# Shaping a nanobody against an actinomycete Hsp90 activator homologue

A lone tyrosine stands out at this site, on a largely helical surface of small hydrophobic side chains mixed with a few polar and charged ones. It belongs to the target, an Activator of Hsp90 ATPase homologue 1/2-like C-terminal domain-containing protein from Actinomycetes.

Target sequence: MNAAPNTTPDNTGSKKDAGWEVGVRETVDVPLPVVWQYLVSAGVPVWLGKGELRGVKGFTYSMADGVRGEVLAYTEGSKIRLSWRPDDWPHDTVLVISVKEVEAGTTIAIHHQELADRDERRMMLGHWKNVVGDLAKALS

The binder is a nanobody of 116 residues that starts as: QLQLVESGGGLVQAGGSMRLSCAASGTLTPVSMGWHRQAPGKQRELVAKIILDYPRYDDSVKGRFTISRDNTKNTVYLQMNSLKVEDTAVYYCAARVWDGGWLTYWGQGTQVTVSS

Structure prediction before any mutation:
Amino acid sequence: MNAAPNTTPDNTGSKKDAGWEVGVRETVDVPLPVVWQYLVSAGVPVWLGKGELRGVKGFTYSMADGVRGEVLAYTEGSKIRLSWRPDDWPHDTVLVISVKEVEAGTTIAIHHQELADRDERRMMLGHWKNVVGDLAKALS
Amino acid sequence: QLQLVESGGGLVQAGGSMRLSCAASGTLTPVSMGWHRQAPGKQRELVAKIILDYPRYDDSVKGRFTISRDNTKNTVYLQMNSLKVEDTAVYYCAARVWDGGWLTYWGQGTQVTVSS
Repeated sequence: MNAAPNTTPDNTGSKKDAGWEVGVRETVDVPLPVVWQYLVSAGVPVWLGKGELRGVKGFTYSMADGVRGEVLAYTEGSKIRLSWRPDDWPHDTVLVISVKEVEAGTTIAIHHQELADRDERRMMLGHWKNVVGDLAKALS
Repeated sequence: QLQLVESGGGLVQAGGSMRLSCAASGTLTPVSMGWHRQAPGKQRELVAKIILDYPRYDDSVKGRFTISRDNTKNTVYLQMNSLKVEDTAVYYCAARVWDGGWLTYWGQGTQVTVSS
């Protein structure tokens, strides 16, 4: 039994309004438009999986590894909010990938919300740390 | 699988220019391509790379070298101007590909010799 929902460290999970969540980020010395173009094109296999993703609210996606969902919101050059569910999970989650211009370049942030419990949170924190590192490696 | 074939290279006088080409063929599409060089007795070092259409350069070649990409042919070019004797090296094309993890493919190398 989890004692309490998580709290937010720098780039780890936090409890907001609804359930367990995690957050990770990396900053790359690359202009935001280039980072964004990568994330919505050649980067999609790295952070979401092999398959088609279109930047339009309502687009349903289904990746080769069994992850599926829907684009809940899309802001060009800023963020994508998706429902996200692996085929062996009994519930949907919400995934947000976003970019922000900073002095040192561009920060890529991944937030994963509506996780079921502490074990899911811990597993996904490890996963997204690896993913954001791989995205940064592509851009460095 | 990816195969890289460099072309260009040779002998050029200091102050001169030269263009290298690297064609990628195979089933994988690289996210970035670029050039490294290795002078005798030295480590291989990055010269320039292009990520999608965004170029990056080592400080030693900024303003003199230009990297460009022909998206229709998976080919990258390195235009080298104002060449110096210090630019003498074997130049290797490199490409990075995502296939469940990062892989780097290398070409065979082409000699660039800059004479004074």

All structures here are computed models, and the outcomes are predictions drawn from them, not measurements. Numbering runs sequentially along each chain and follows no antibody scheme. Each variant is made from, and compared with, the best design so far, called the parent sequence.

## 1. R96L

Binder Arg96, in CDR3, lies against target Lys137 and hydrogen-bonds to its backbone. What happens with leucine in its place?

The change is predicted to be advantageous and enters the parent sequence. Leu96 rests on target Ala138, and binder Val31 gains contact with target Ala42. A compact hydrophobic side chain probably suits this spot better than a positive charge beside a lysine.

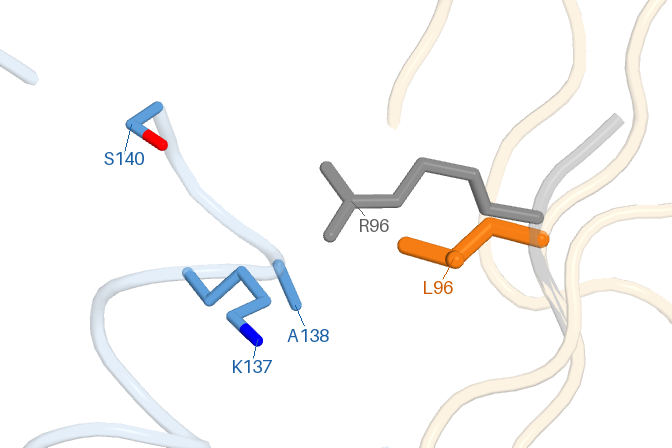
R96L near target Lys137, Ala138 and Ser140, with the old side chain gray, the new one orange and target residues blue. Dashes in these pictures mark polar contacts in a single prediction; a bond that most other predictions lack is treated as absent in the text.

## 2. I51W

In CDR2, binder Ile51 touches target Leu139. How does tryptophan fare there?

This variant is expected to be a far weaker binder and is dropped. It has no reliable modelled placement on the target, so its contacts are unknown. The double ring may simply be too large for the space.

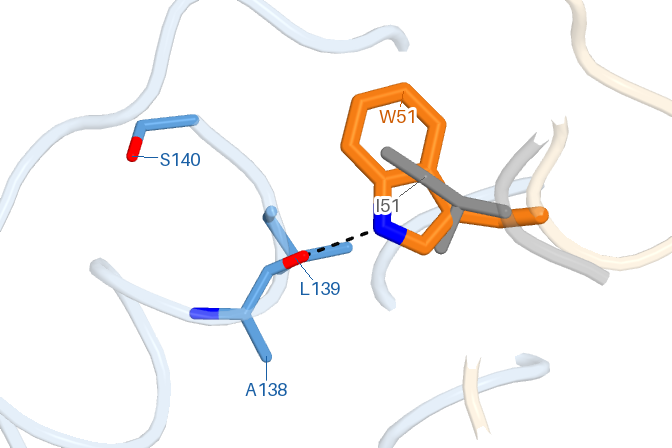
I51W beside target Ala138, Leu139 and Ser140.

## 3. W102Y

Binder Trp102, in CDR3, covers target Val46, Asp134, Lys137 and Ala138 and hydrogen-bonds to the Asp134 backbone. What does tyrosine do instead?

The modelled interface improves, and W102Y joins R96L in the parent sequence. Tyr102 touches the same residues but trades the backbone bond for one to target Tyr38. Its ring appears to preserve the packing while its hydroxyl reaches a different partner.

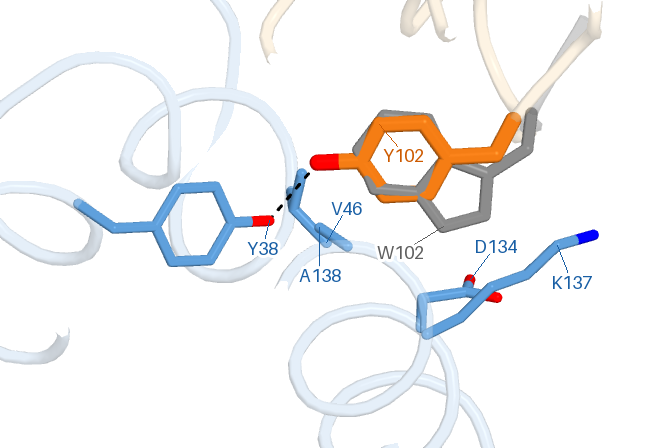
W102Y among target Tyr38, Val46, Asp134, Lys137 and Ala138.

## 4. L52F

What follows when binder Leu52, which leans from CDR2 onto target Gln37 and Tyr38, becomes phenylalanine?

The variant comes out far behind in the prediction and is set aside. Phe52 keeps both neighbours, but binder Arg56 loses its salt bridge to target Asp29, and binder Tyr102 leaves target Val46. In this sequence, the larger ring may nudge the rest of the interface out of register.

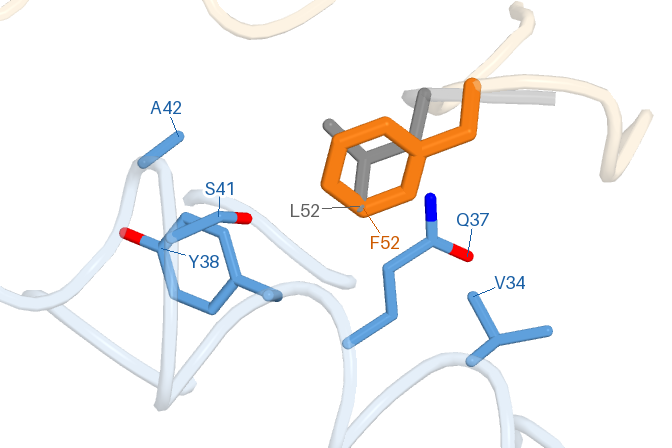
L52F beside target Val34, Gln37, Tyr38 and Ser41.

## 5. I51L, P55A, L96W and Y102W

Binder Ile51 meets target Leu139, binder Leu96 meets target Ala138, and binder Tyr102 bonds to target Tyr38, while Pro55 in CDR2 has no lasting partner. What if all four change?

Together they are predicted to diminish binding, so the parent sequence stands. Leu51 reaches target Tyr38, Ala138 and Leu139, and binder Trp102 and Trp98 bond to the target backbone at Asp134 and Pro45, respectively. However, Ala55 and Trp96 make no lasting contact, and the binder's Arg56 salt bridge disappears. Losing the leucine at 96 may contribute, but no change is isolated.

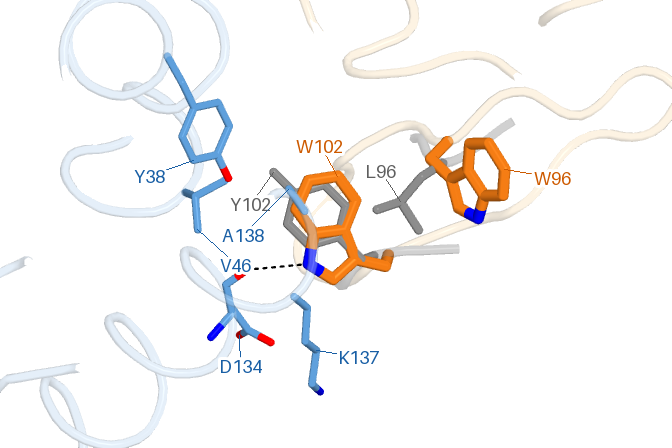
Y102W and L96W with target Tyr38, Val46, Asp134, Lys137 and Ala138.

## 6. R56N

Binder Arg56, in CDR2, pairs with target Asp29 and hydrogen-bonds to the backbone of target Leu139. How does asparagine compare?

It is predicted to be severely damaging and is not kept. Asn56 holds on to neither partner, probably because it lacks arginine's reach and charged, hydrogen-donating tip.

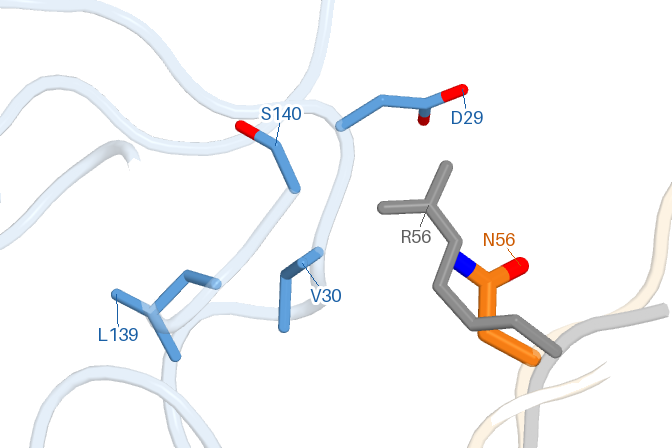
R56N near target Asp29, Val30, Leu139 and Ser140.

## 7. V31F, L52Y, Y54F and Y102N

Binder Val31 in CDR1 touches target Tyr38 and Ala42, and binder Tyr54 in CDR2 covers target Val30, Pro31 and Val34. What if both become phenylalanine while binder Leu52 and Tyr102, which also contact target Tyr38, become tyrosine and asparagine?

The modelled interface deteriorates, and the parent sequence stays. Phe31 adds target Ala138, Tyr52 bonds to target Ser41, and Phe54 keeps its neighbours. Asn102 bonds to the backbone of target Asp134 but packs only against Ala138. The lost ring at 102 may outweigh the gains, though the four effects cannot be separated.

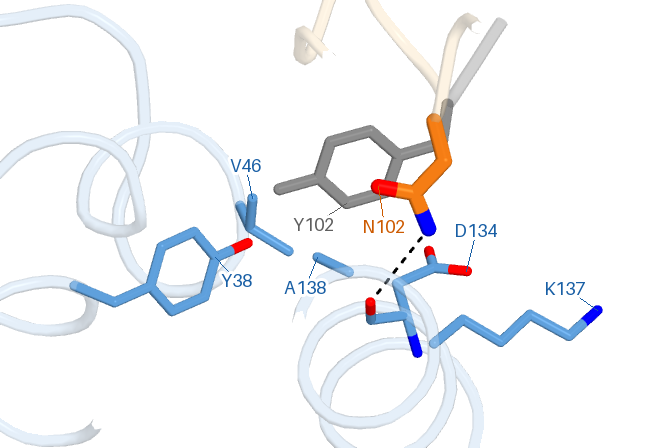
Y102N among target Tyr38, Val46, Asp134, Lys137 and Ala138.

## 8. R56S

What does serine do in place of binder Arg56, the link to target Asp29 and Leu139?

The expected result is a much weaker binder, so arginine remains. Like asparagine, Ser56 finds no stable partner, which suggests that a short polar side chain cannot span this gap.

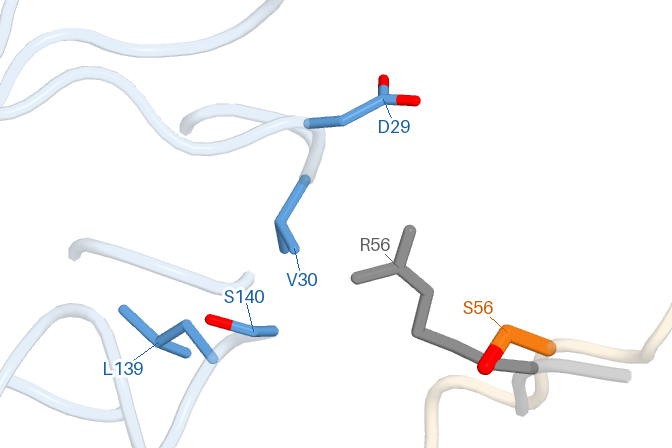
R56S near target Asp29, Val30, Leu139 and Ser140.

## 9. S32V, I51L, L52F and Y102W

Binder Ser32, in CDR1, has no regular target contact. What happens if it becomes valine, alongside changes to binder Ile51 (on target Leu139), Leu52 (on target Gln37 and Tyr38) and Tyr102 (bonded to target Tyr38)?

The combination is predicted to boost binding and becomes the parent sequence, retaining R96L. Val32 settles on target Ala138, Leu51 only grazes target Val34 and Leu139, and Phe52 keeps leucine's neighbours. Trp102 regains its bond to the target's Asp134 backbone, while binder Arg56 loses its salt bridge.

The new hydrophobic contact at 32 is a plausible contributor, but it is never tested alone. Context evidently matters, since the earlier single changes favor leucine at 52 and tyrosine at 102.

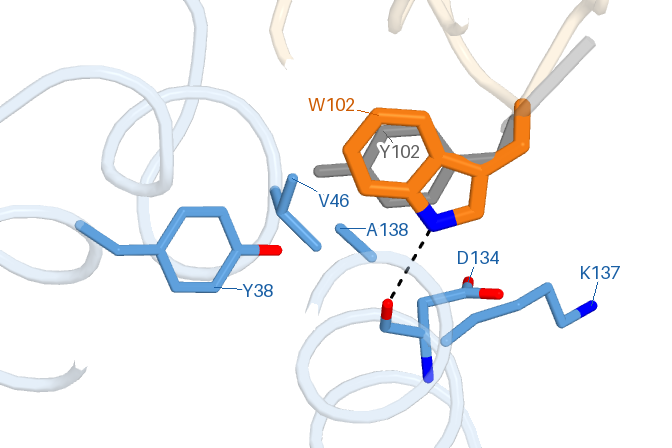
Y102W among target Tyr38, Val46, Asp134, Lys137 and Ala138.

## 10. F52P

Binder Phe52 now rests on target Gln37 and Tyr38. How does proline fare?

It comes out behind in the prediction and is discarded. Pro52 has no lasting hold on the target helix. It is probably too short, and its constrained backbone may also reshape CDR2.

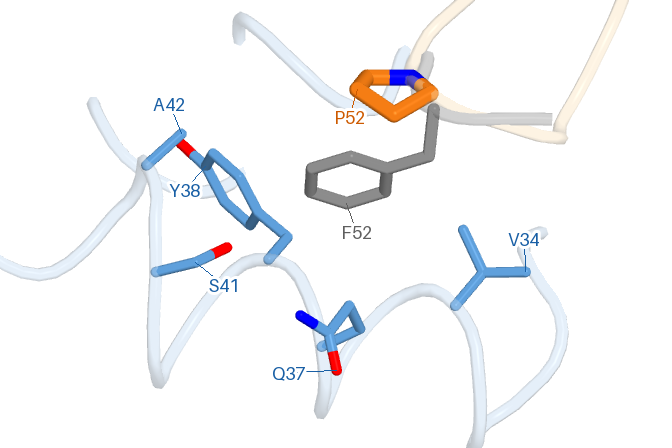
F52P beside target Val34, Gln37, Tyr38 and Ser41.

## 11. F52L

What if binder Phe52, on target Gln37 and Tyr38, returns to leucine?

The change is predicted to be tolerated, with no clear difference, so phenylalanine stays. Leu52 touches the same pair, and binder Leu51 picks up target Tyr38 and Ala138. Either hydrophobic residue seems to serve here, making L52F an unlikely source of the gain in variant 9.

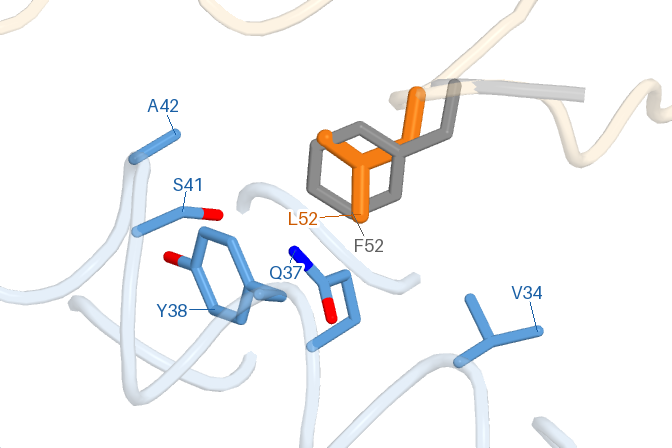
F52L beside target Val34, Gln37, Tyr38 and Ser41.

## 12. W102I

Binder Trp102 spans target Val46, Asp134, Lys137 and Ala138. What comes of putting isoleucine there?

The modelled interface deteriorates sharply, and tryptophan is retained. Ile102 reaches only target Asp134 and Lys137, without the hydrogen bond, and binder Val32 loses target Ala138. Small gains in CDR2 do not compensate. The position seems to call for a broad ring with a hydrogen-bond donor, which both tryptophan and tyrosine offer.

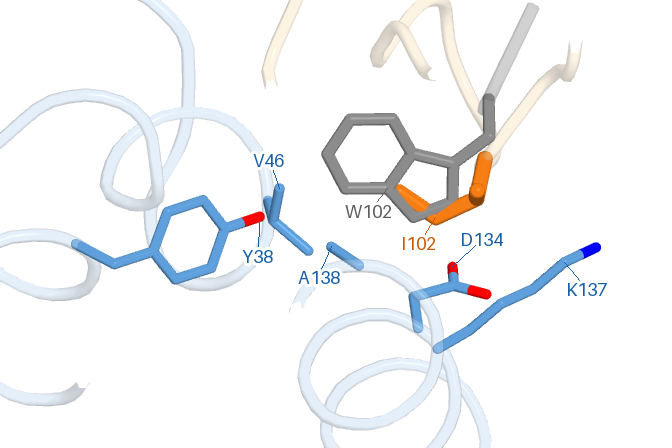
W102I among target Tyr38, Val46, Asp134, Lys137 and Ala138.

## 13. W98K

In CDR3, binder Trp98 lies over target Pro45, Val46 and Asp134 and bonds to the Pro45 backbone. What is the effect of lysine?

Predicted binding diminishes greatly, and the change is rejected. Lys98 engages nothing consistently, not even the oppositely charged target Asp134. Binder Val31 loses target Ala42, and binder Val32 and Leu96 lose target Ala138, suggesting that the tryptophan anchors CDR1 as well as its own loop.

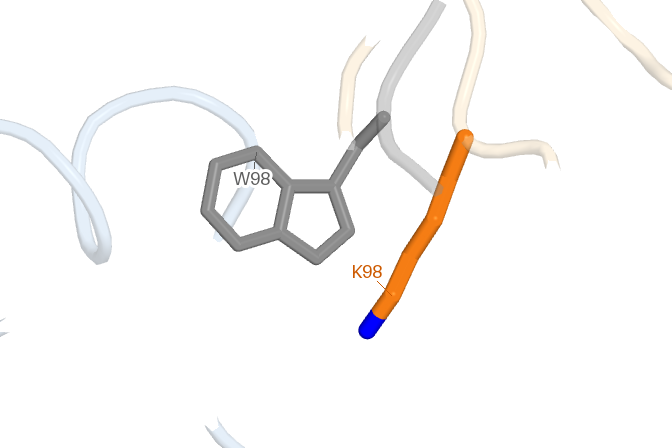
W98K, with the old binder laid onto the variant's pose.

## 14. K49Q, Y54A, W98F and W102R

Binder Lys49, in CDR2, bonds to the backbone of target Ser140. What if it changes together with binder Tyr54, which covers target Val30, Pro31 and Val34, and the CDR3 tryptophans, which share target Val46 and Asp134?

The set is predicted to be highly damaging and is not adopted. No trustworthy complex emerges. Removing two aromatic side chains and shrinking a third probably strips away too much packing, but no single change can be blamed.

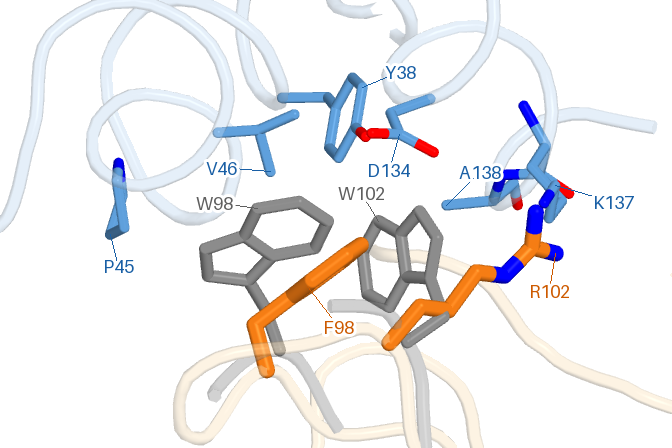
W102R and W98F laid onto the parent's pose, near target Tyr38, Pro45, Val46, Asp134 and Lys137.

## 15. L28F

Binder Leu28, in CDR1, has no regular partner on the target. What does phenylalanine do there?

The variant comes out about level in the prediction, and the parent sequence is unchanged. Phe28 finds no partner either, so this position probably lies outside the interface.

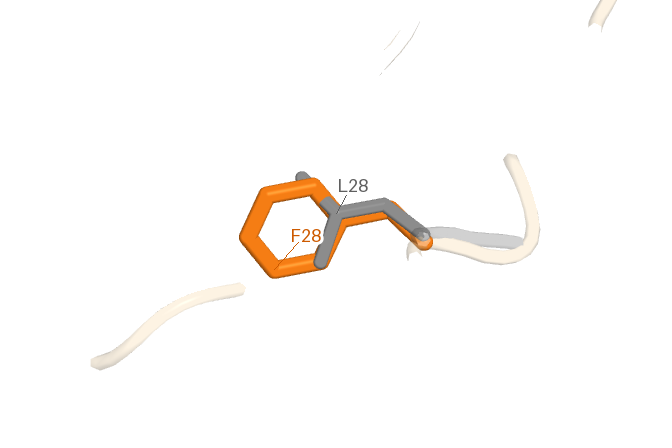
L28F in the binder's CDR1.

## 16. V32A, Y54F, R56N and W98R

Binder Val32 touches target Ala138, binder Tyr54 covers the patch around target Pro31, and binder Arg56 and Trp98 bond to the target backbone at Leu139 and Pro45. What follows from replacing all four?

This variant falls far behind in the prediction and is dropped. Its position on the target is too uncertain to describe. R56N and another positive residue at 98 each fare badly alone, making those changes likely contributors, although this variant isolates neither.

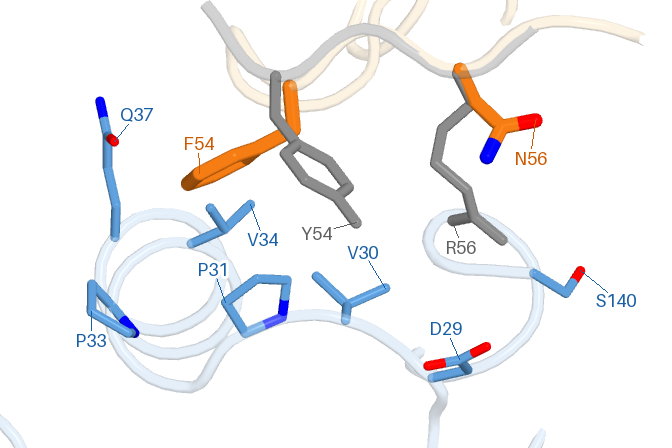
Y54F and R56N laid onto the parent's pose, near target Asp29, Val30, Pro31, Val34 and Ser140.

## 17. Y54M

The ring of binder Tyr54 sits on target Val30, Pro31 and Val34. How does methionine compare?

It is expected to give a far weaker binder, so tyrosine stays. The nanobody shifts on the target, Met54 has no stable contact, and binder Arg56 loses its bond to target Leu139. A flat ring probably fits this proline and valine patch better than a flexible chain, consistent with phenylalanine keeping those contacts in variant 7.

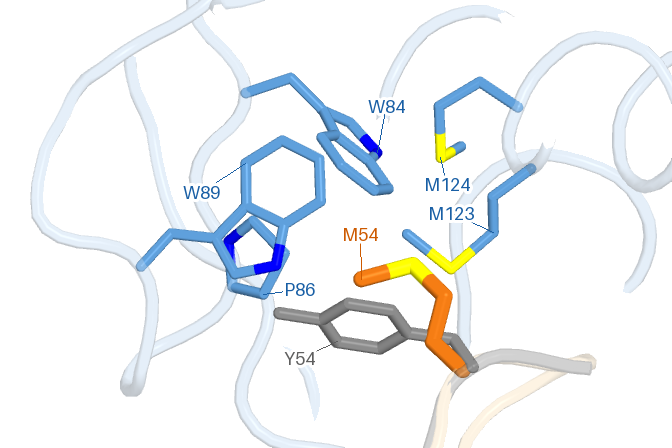
Y54M, with the old binder laid onto the variant's pose, near target Trp84, Pro86, Trp89, Met123 and Met124.

## The resulting design and what the target wants

The best design overall is variant 9, which differs from the start by S32V, I51L, L52F and R96L. It is expected to be a far stronger binder than the starting design, and its interface is modelled with confidence.

Final sequence: QLQLVESGGGLVQAGGSMRLSCAASGTLTPVVMGWHRQAPGKQRELVAKILFDYPRYDDSVKGRFTISRDNTKNTVYLQMNSLKVEDTAVYYCAALVWDGGWLTYWGQGTQVTVSS

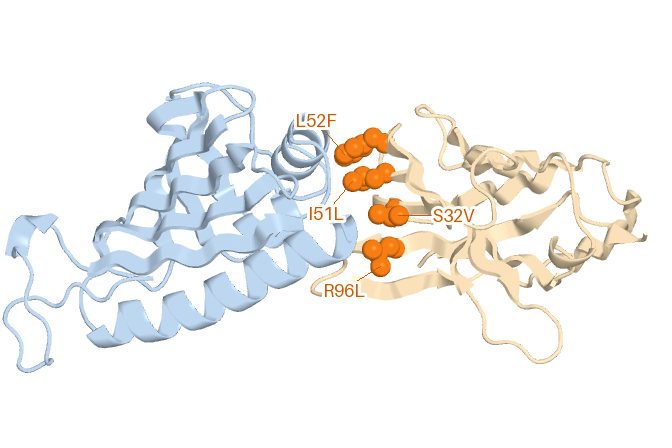
The whole final complex, with the target pale blue, the binder pale orange and the side chains that differ from the start as orange spheres.

The predictions favor aromatic anchors on the binder: Tyr54 on target Val30, Pro31 and Val34, Trp98 on target Pro45 and Val46, and tryptophan or tyrosine at 102 between target Val46 and the helix bearing Asp134. They also favor the long reach of binder Arg56, which ends up bonded to the backbone of target Leu139 even without its salt bridge. Binder Lys49 bonds to neighbouring target Ser140, though it is never tested alone.

Between the anchors, the models prefer modest hydrophobic side chains, with binder Val31, Val32 and Leu96 around target Tyr38 and Ala138, and leucine or isoleucine at binder position 51. Leucine serves at 52, where phenylalanine depends on the surrounding sequence. The predictions argue against tryptophan at 51, proline at 52, short polar residues at 56, positive charge at 96 or 98, and giving up the ring at 54, 98 or 102.